GALT6 is a hydroxyproline O-galactosyltransferase from Arabidopsis thaliana. The site considered here combines strands, loops and a short helical stretch, with charged and hydrophobic side chains close together.

The target sequence, which may cover just one domain: NIMELPCGLTLGSHITVVGKPRAAHSEKDPKISMLKEGDEAVKVSQFKLELQGLKAVEGEEPPRILHLNPRLKGDWSGKPVIEQNTCYRMQWGSAQRCEGWRSRDDEETVDGQVKCEKWARDDSITSKEEESSKAASWWLSRLIGRSKKVTVEWPFPFTVDKLFVLTLSAGLEGYHVSVDGKHVTSFPYRTGFTLEDATGLTINGDIDVHSVFAG

The starting binder, a nanobody: QLQLQESGPGLVKPSETLSLTCTVSGGSISSGGYYWGWIRQPPGKGLEWIGHIDYSGSTYYNPSLENRVTISVDTSKNQFSLKLSSVTAADTAVYYCARGRYYDWNEVLFDYRGQGTLVTVSS

Computed backbone of the complex, before any changes:
Amino acid sequence: NIMELPCGLTLGSHITVVGKPRAAHSEKDPKISMLKEGDEAVKVSQFKLELQGLKAVEGEEPPRILHLNPRLKGDWSGKPVIEQNTCYRMQWGSAQRCEGWRSRDDEETVDGQVKCEKWARDDSITSKEEESSKAASWWLSRLIGRSKKVTVEWPFPFTVDKLFVLTLSAGLEGYHVSVDGKHVTSFPYRTGFTLEDATGLTINGDIDVHSVFAG
Amino acid sequence: QLQLQESGPGLVKPSETLSLTCTVSGGSISSGGYYWGWIRQPPGKGLEWIGHIDYSGSTYYNPSLENRVTISVDTSKNQFSLKLSSVTAADTAVYYCARGRYYDWNEVLFDYRGQGTLVTVSS
Repeated sequence: NIMELPCGLTLGSHITVVGKPRAAHSEKDPKISMLKEGDEAVKVSQFKLELQGLKAVEGEEPPRILHLNPRLKGDWSGKPVIEQNTCYRMQWGSAQRCEGWRSRDDEETVDGQVKCEKWARDDSITSKEEESSKAASWWLSRLIGRSKKVTVEWPFPFTVDKLFVLTLSAGLEGYHVSVDGKHVTSFPYRTGFTLEDATGLTINGDIDVHSVFAG
Repeated sequence: QLQLQESGPGLVKPSETLSLTCTVSGGSISSGGYYWGWIRQPPGKGLEWIGHIDYSGSTYYNPSLENRVTISVDTSKNQFSLKLSSVTAADTAVYYCARGRYYDWNEVLFDYRGQGTLVTVSS
């Protein structure tokens, strides 16, 4: 673990990570996509931040209460995404997948925050879907004109070789992740895990970690 | 809706080969991006990965099982199987077949799992 949490987390706790994503590398066995016919490798840049819990049974790996996986390059969709999940007893739960263009649960929030924020993409279809995908956004689009797209000013929250400050906080209904002061994703608590069960934090992948602190 | 169902004998004699089949429905075993594997839980112990086979036909086995394991696939029947040779009482466990997608760095984790079947190794 990069940080131990001997008393777990409590409501209002937060963890701050200062890090810098690494450039994509060629990967002959990509884990988050398949090689296309004729290709020998895929460019991959990704990292994971995981909140670990207490083992269910001696001899098993600790559960991953939160698996936060930014994929800067190499995801099967061809676009940058952030995937979140739990893993308990060798089994993933249902993935939450933030693709920058549409919330999967527009009518559900976590402590009043959307599960997935939007970010700017190079795909015009993404802009069109975000205009049409939210109930609240349809009336806003009519207010400012139907010919205008809602411009998402935020880029994907992580940029290769650029330092970021990520804050993971414990809210009433779930975890909240902000990067450089802007909300990015919220992940509702899942059944069977309490804040006190968090035992540590790990960070791995295409990332240089500069500091991690609580407070 | 993907479903995995284990089948095979519930009782195996020591030194013989344990043989199980997993029948996959609601999805194709030939679909790319997935691997198909076996895990087990001996009484009073935690889950243990046995091995898996990916869509390319490559097999990966838990080193602790010392080459006693063979996993194979029958795409025409949409099934995959486990053979574990030279069993002892230590191989008594609930056996599960499972599907995984590579979500993480070289870690073998699954997103769907069968109900499990108890296999007892006994004279």

Residues are numbered sequentially along each chain, not by an antibody scheme. Every structure and change in binding below is a computational prediction, not a measurement.

At the start, the nanobody's CDR3 loop supplies most of the interface. Its Trp105 lies against target Gln46, Phe47, Lys48 and Gly205, and its Glu107 forms salt bridges with target Lys48 and Arg64. Binder Leu109 and Phe110 meet the patch around target Met90 and Trp92, while binder Tyr102 rests on target Lys31.

## Design 1: G100Y/Y103D/D104S

With G100Y/Y103D/D104S, all in CDR3, predicted affinity falls sharply. Binder Tyr103 packed against target Trp92, whereas Asp103 only grazes target Lys31 and Ile32. The new Tyr100 and Ser104 find no steady partner, the pose shifts, and framework Ile39 leaves target Met90. No single edit can be blamed, and the starting nanobody remains the current lead.

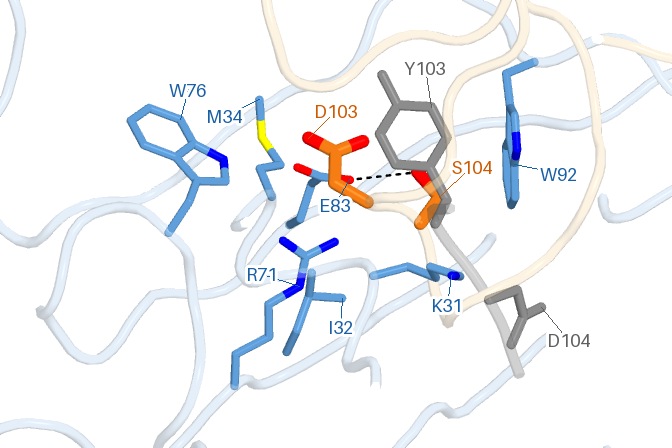
Y103D and D104S near target Lys31, Ile32 and Trp92, with old side chains in gray, new ones in orange and target residues in blue. Here and below, any dashes link polar atoms that lie close in one sampled model; a bond that most other predictions lack is treated as absent in the text.

## Design 2: Y102T/Y103D/D104S

Y102T/Y103D/D104S makes the modelled interaction slightly stronger. Binder Thr102 keeps the contact with target Lys31, while Asp103 gives up most of the packing on target Trp92. Binder Ser104 hydrogen-bonds to target Gln46, where the old aspartate only brushed the surface, and this may offset the lost packing. All three edits carry forward into the current lead.

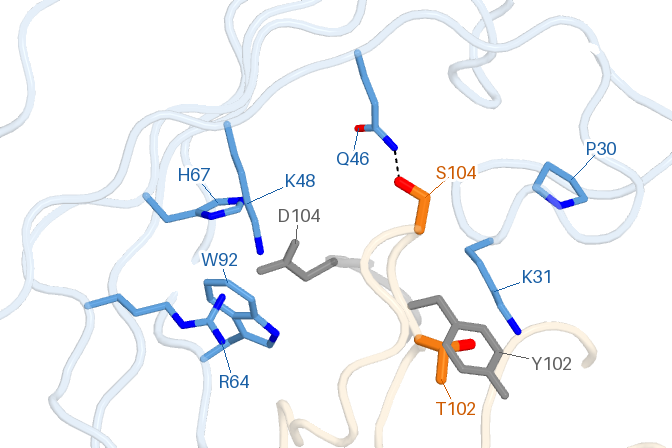
Y102T and D104S, with target Lys31, Gln46 and Trp92.

## Design 3: T102Y/W105F

T102Y/W105F leaves predicted affinity about level, so neither edit is kept. Binder Tyr102 meets target Lys31 as threonine did. Binder Phe105 still covers target Gln46, Phe47 and Lys48, but falls short of Asn204 and Gly205. The smaller aromatic ring seems to do much of the same job, at least alongside Tyr102.

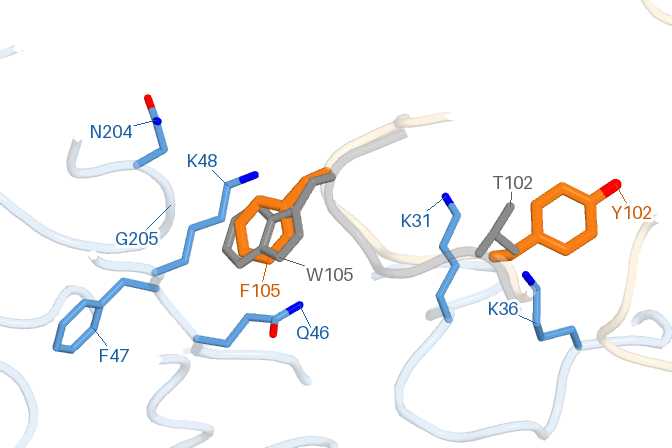
W105F and T102Y, with target Lys31, Gln46, Phe47 and Lys48.

## Design 4: T102Y/S104E

The modelled interaction gets much weaker with T102Y/S104E. The complex cannot be placed reliably, so the new contacts are unknown. A long, charged glutamate may fit poorly where the binder's serine bonded to target Gln46, but that is only an inference.

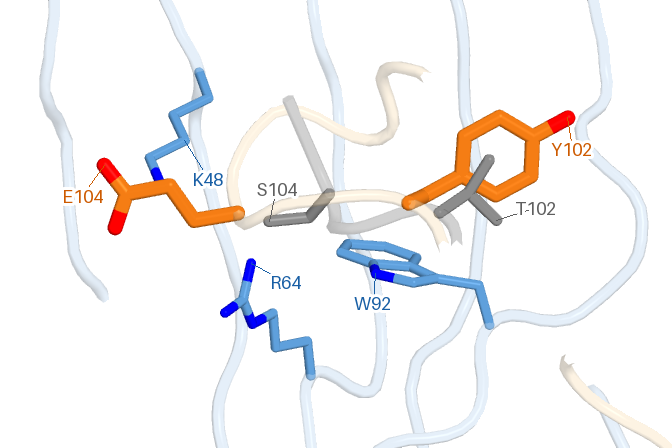
S104E and T102Y near target Lys48, Arg64 and Trp92, with the old binder laid onto the new pose.

## Design 5: G100Q/T102Y

G100Q/T102Y sends predicted affinity steeply down, again without a trustworthy pose. Binder Gly100 had no steady target contact to lose. Glycine permits tight turns and close packing, so it may help shape CDR3 in a way that glutamine cannot.

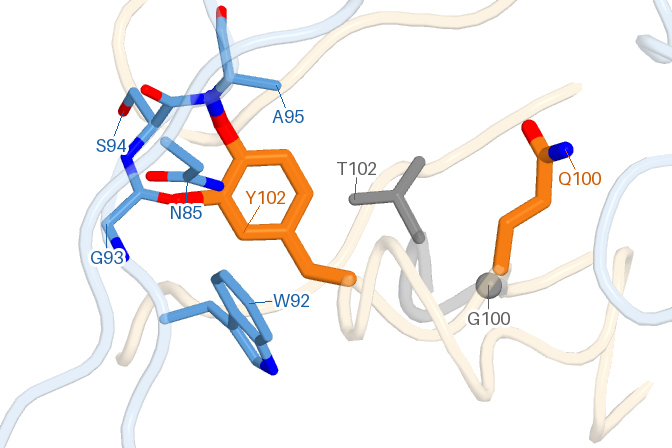
T102Y and G100Q near target Asn85, Trp92 and Gly93, with the old binder laid onto the new pose.

## Design 6: T102E

Predicted affinity hardly moves with T102E, and the current lead stands. Binder Thr102 packed against target Lys31, while glutamate only skims Lys31, Ile32 and Ser33. An acid near a lysine looks attractive, but no salt bridge appears. This position seems fairly tolerant.

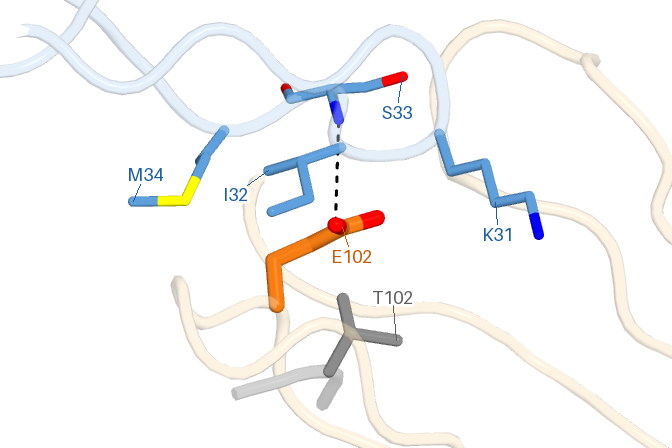
T102E beside target Lys31, Ile32, Ser33 and Met34.

## Design 7: S58D/T102Y

After S58D/T102Y, the modelled interaction is about as strong as before, and the edits are dropped. Binder position 58, in CDR2, has no lasting target contact as either serine or aspartate. Binder Tyr102 touches target Lys31 more lightly than threonine did, so little changes at the interface.

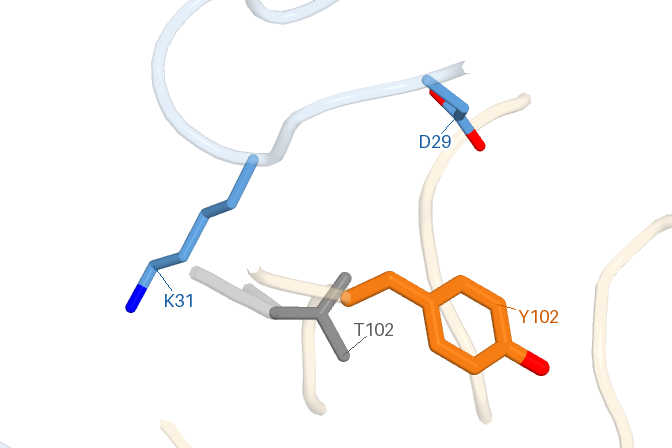
T102Y beside target Asp29 and Lys31.

## Design 8: T102Y/S104A

Predicted affinity rises with T102Y/S104A, which becomes the current lead. Binder Tyr102 now lies against target Met34 as well as Lys31. Binder Ala104 trades the hydrogen bond to target Gln46 for packing on Ile32, while framework Leu47 loses its packing on target Glu60.

T102Y has brought no gain in its other pairings, which suggests that a nonpolar contact at 104 helps. The two edits could also be working together.

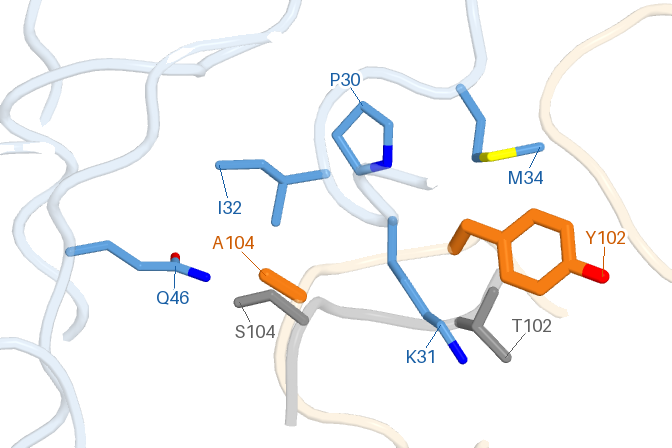
S104A and T102Y, with target Lys31, Ile32, Met34 and Gln46.

## Design 9: G100T/A104S

G100T/A104S weakens the modelled interaction. Binder Ser104 swaps the packing on target Ile32 back for the Gln46 hydrogen bond, and Thr100 finds no steady partner.

Elsewhere, binder Ile39 leaves target Met90, binder Arg113 loses its hydrogen bond to target Gln91, and binder Arg101 approaches the like charge of target Arg71. These scattered changes suggest that the loop sits less comfortably, though either edit could be responsible.

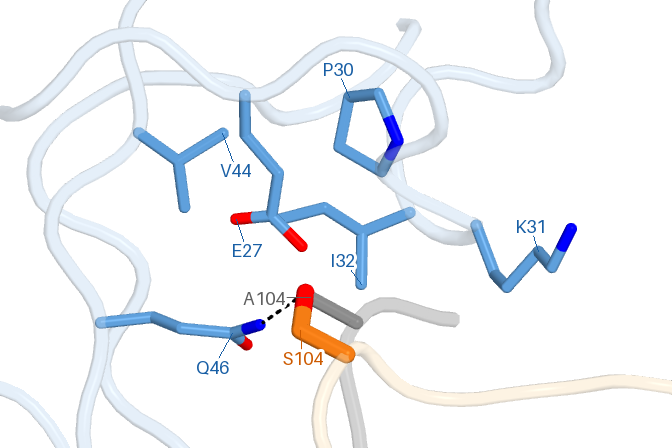
A104S among target Ile32, Val44 and Gln46.

## Design 10: Y102T/D103Y/A104S

Y102T/D103Y/A104S brings a large fall in predicted affinity. Binder Tyr103 packs against target Arg71 and Trp76, where aspartate had only glancing contacts with other residues. However, binder positions 102 and 104 loosen their hold on the target helix around Lys31, and binder Phe110 stops packing on target Met90. The new aromatic contact may come at the expense of more useful ones.

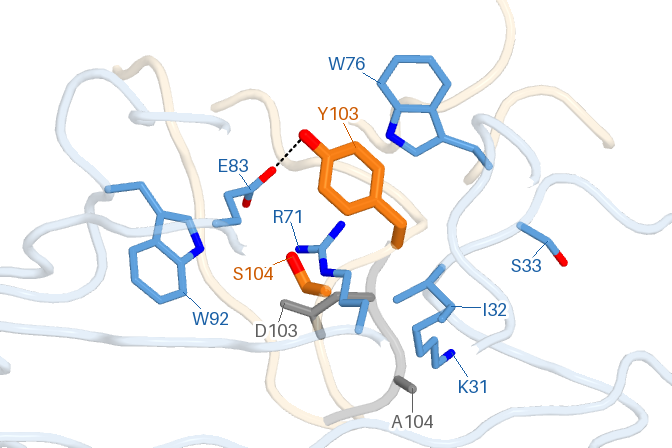
D103Y and A104S, with target Lys31, Ile32, Arg71 and Trp76.

## Design 11: S58Y/A104S

With S58Y/A104S, the modelled interaction becomes far weaker. No dependable pose emerges, so contacts cannot explain the drop. The binder gives up the alanine that met target Ile32 and adds bulk to CDR2, and either could matter.

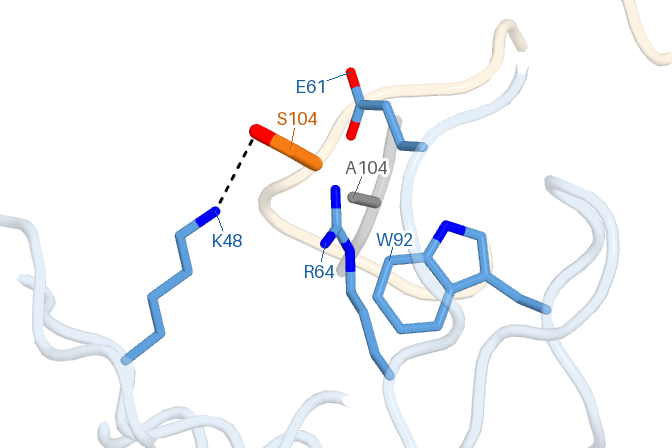
A104S near target Lys48, Glu61, Arg64 and Trp92, with the old binder laid onto the new pose.

## Design 12: G100H/D103Y/A104S

Predicted affinity drops heavily with G100H/D103Y/A104S. Binder His100 makes no steady contact, Tyr103 only brushes target Lys31, Ile32 and Arg71, and Ser104 returns from target Ile32 to Gln46. Binder Trp105 also loses target Asn204 and Gly205.

Binder Ile39 again leaves target Met90, as in the designs carrying Tyr100 and Thr100. That pattern hints that replacing the glycine disturbs how the nanobody sits.

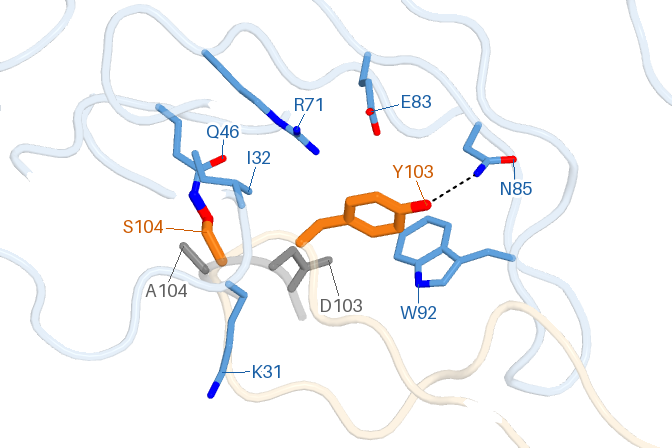
D103Y and A104S, with target Lys31, Ile32, Gln46 and Arg71.

## Design 13: D103Q/A104S

D103Q/A104S leaves the modelled interaction much weaker. Binder Gln103 gains backbone-mediated hydrogen bonds with target Lys31 and Arg71, while position 104 moves from target Ile32 to Trp92. Binder Phe110 loses its packing on target Met90. The added hydrogen bonds apparently do not repay the disturbed hydrophobic contacts.

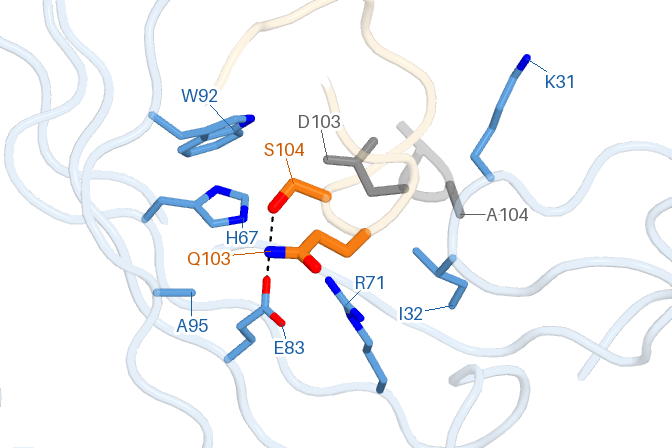
A104S and D103Q near target Lys31, Ile32, Arg71 and Trp92, with the old binder laid onto the new pose.

## Design 14: A104L/Y112H

The modelled interaction gets stronger with A104L/Y112H, and both edits join the current lead. Where alanine reached only target Ile32, binder Leu104 packs against Ile32, Val44, Gln46 and Gly74 and adds a backbone hydrogen bond with Gln46. Its branched, nonpolar side chain appears to fill space that alanine left empty.

Binder His112 just grazes target Gln91, where tyrosine had no steady contact. Leucine is the likelier source of the gain, although neither edit is tested alone.

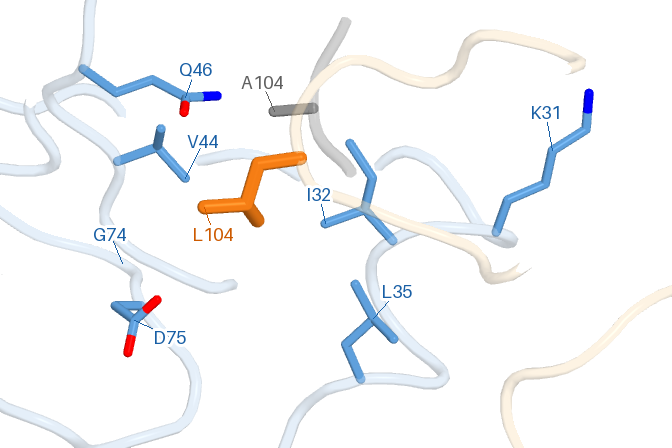
A104L among target Ile32, Val44, Gln46 and Gly74.

## Design 15: G32R/G33S/N106Q

Predicted affinity slips slightly with G32R/G33S/N106Q, so the current lead stays. In the binder's CDR1, where neither glycine had a steady contact, Arg32 lightly touches target Met34 and Ser33 finds no partner. Binder Gln106 packs against target Asp29 and Ile32 but lacks the hydrogen bond that asparagine made to Asp29. The longer side chain may misplace the amide, which could explain the small loss.

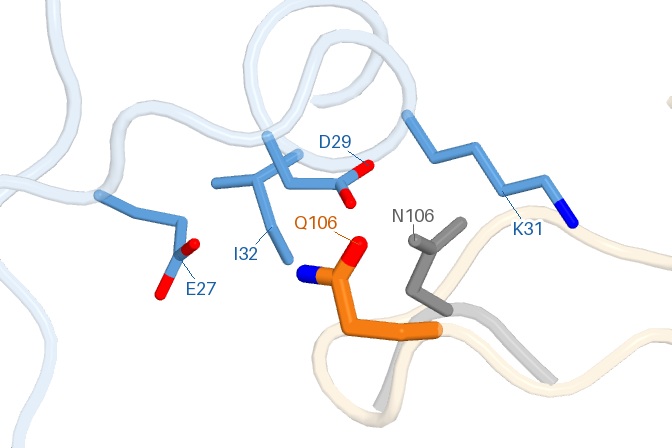
N106Q beside target Asp29, Lys31 and Ile32.

## What the predictions favor

The best design overall is design 14: QLQLQESGPGLVKPSETLSLTCTVSGGSISSGGYYWGWIRQPPGKGLEWIGHIDYSGSTYYNPSLENRVTISVDTSKNQFSLKLSSVTAADTAVYYCARGRYDLWNEVLFDHRGQGTLVTVSS

It differs from the start by Y103D/D104L/Y112H, with far higher predicted affinity and a confidently modelled interface.

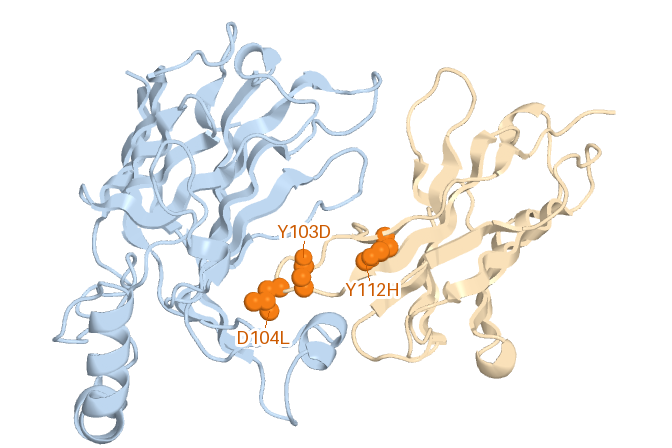
The final complex, with the target in pale blue, the binder in pale orange and the side chains changed by Y103D/D104L/Y112H as orange spheres.

The predictions favor a binder built around a hydrophobic CDR3 contact with polar support. Position 104 does best with a nonpolar side chain, especially leucine, against target Ile32 and Val44. Position 105 places an aromatic ring over target Gln46, Phe47 and Lys48. Tryptophan there also hydrogen-bonds to target Gln46 and Asn69, though phenylalanine appears tolerated. Binder Asn106 offers a short hydrogen-bond donor to target Asp29.

Other contacts carry the modelled interface but are untested by edits. The binder's acidic Glu107 pairs with target Lys48 and Arg64. Its hydrophobic Leu109 and Phe110 cover the patch of target Cys87, Met90 and Trp92, with backbone hydrogen bonds from Phe110. Framework Ile39, Gln41, Leu47 and Arg113 add support along target Arg89, Met90 and Gln91.

Binder position 102 accepts tyrosine, threonine or glutamate near target Lys31. The predictions argue for keeping Gly100, and against glutamate at 104, tyrosine at 58, or exchanging Asp103 for tyrosine or glutamine, although each of these changes comes with other edits. Above all, they disfavor new contacts gained while the binder loses its packing on target Met90.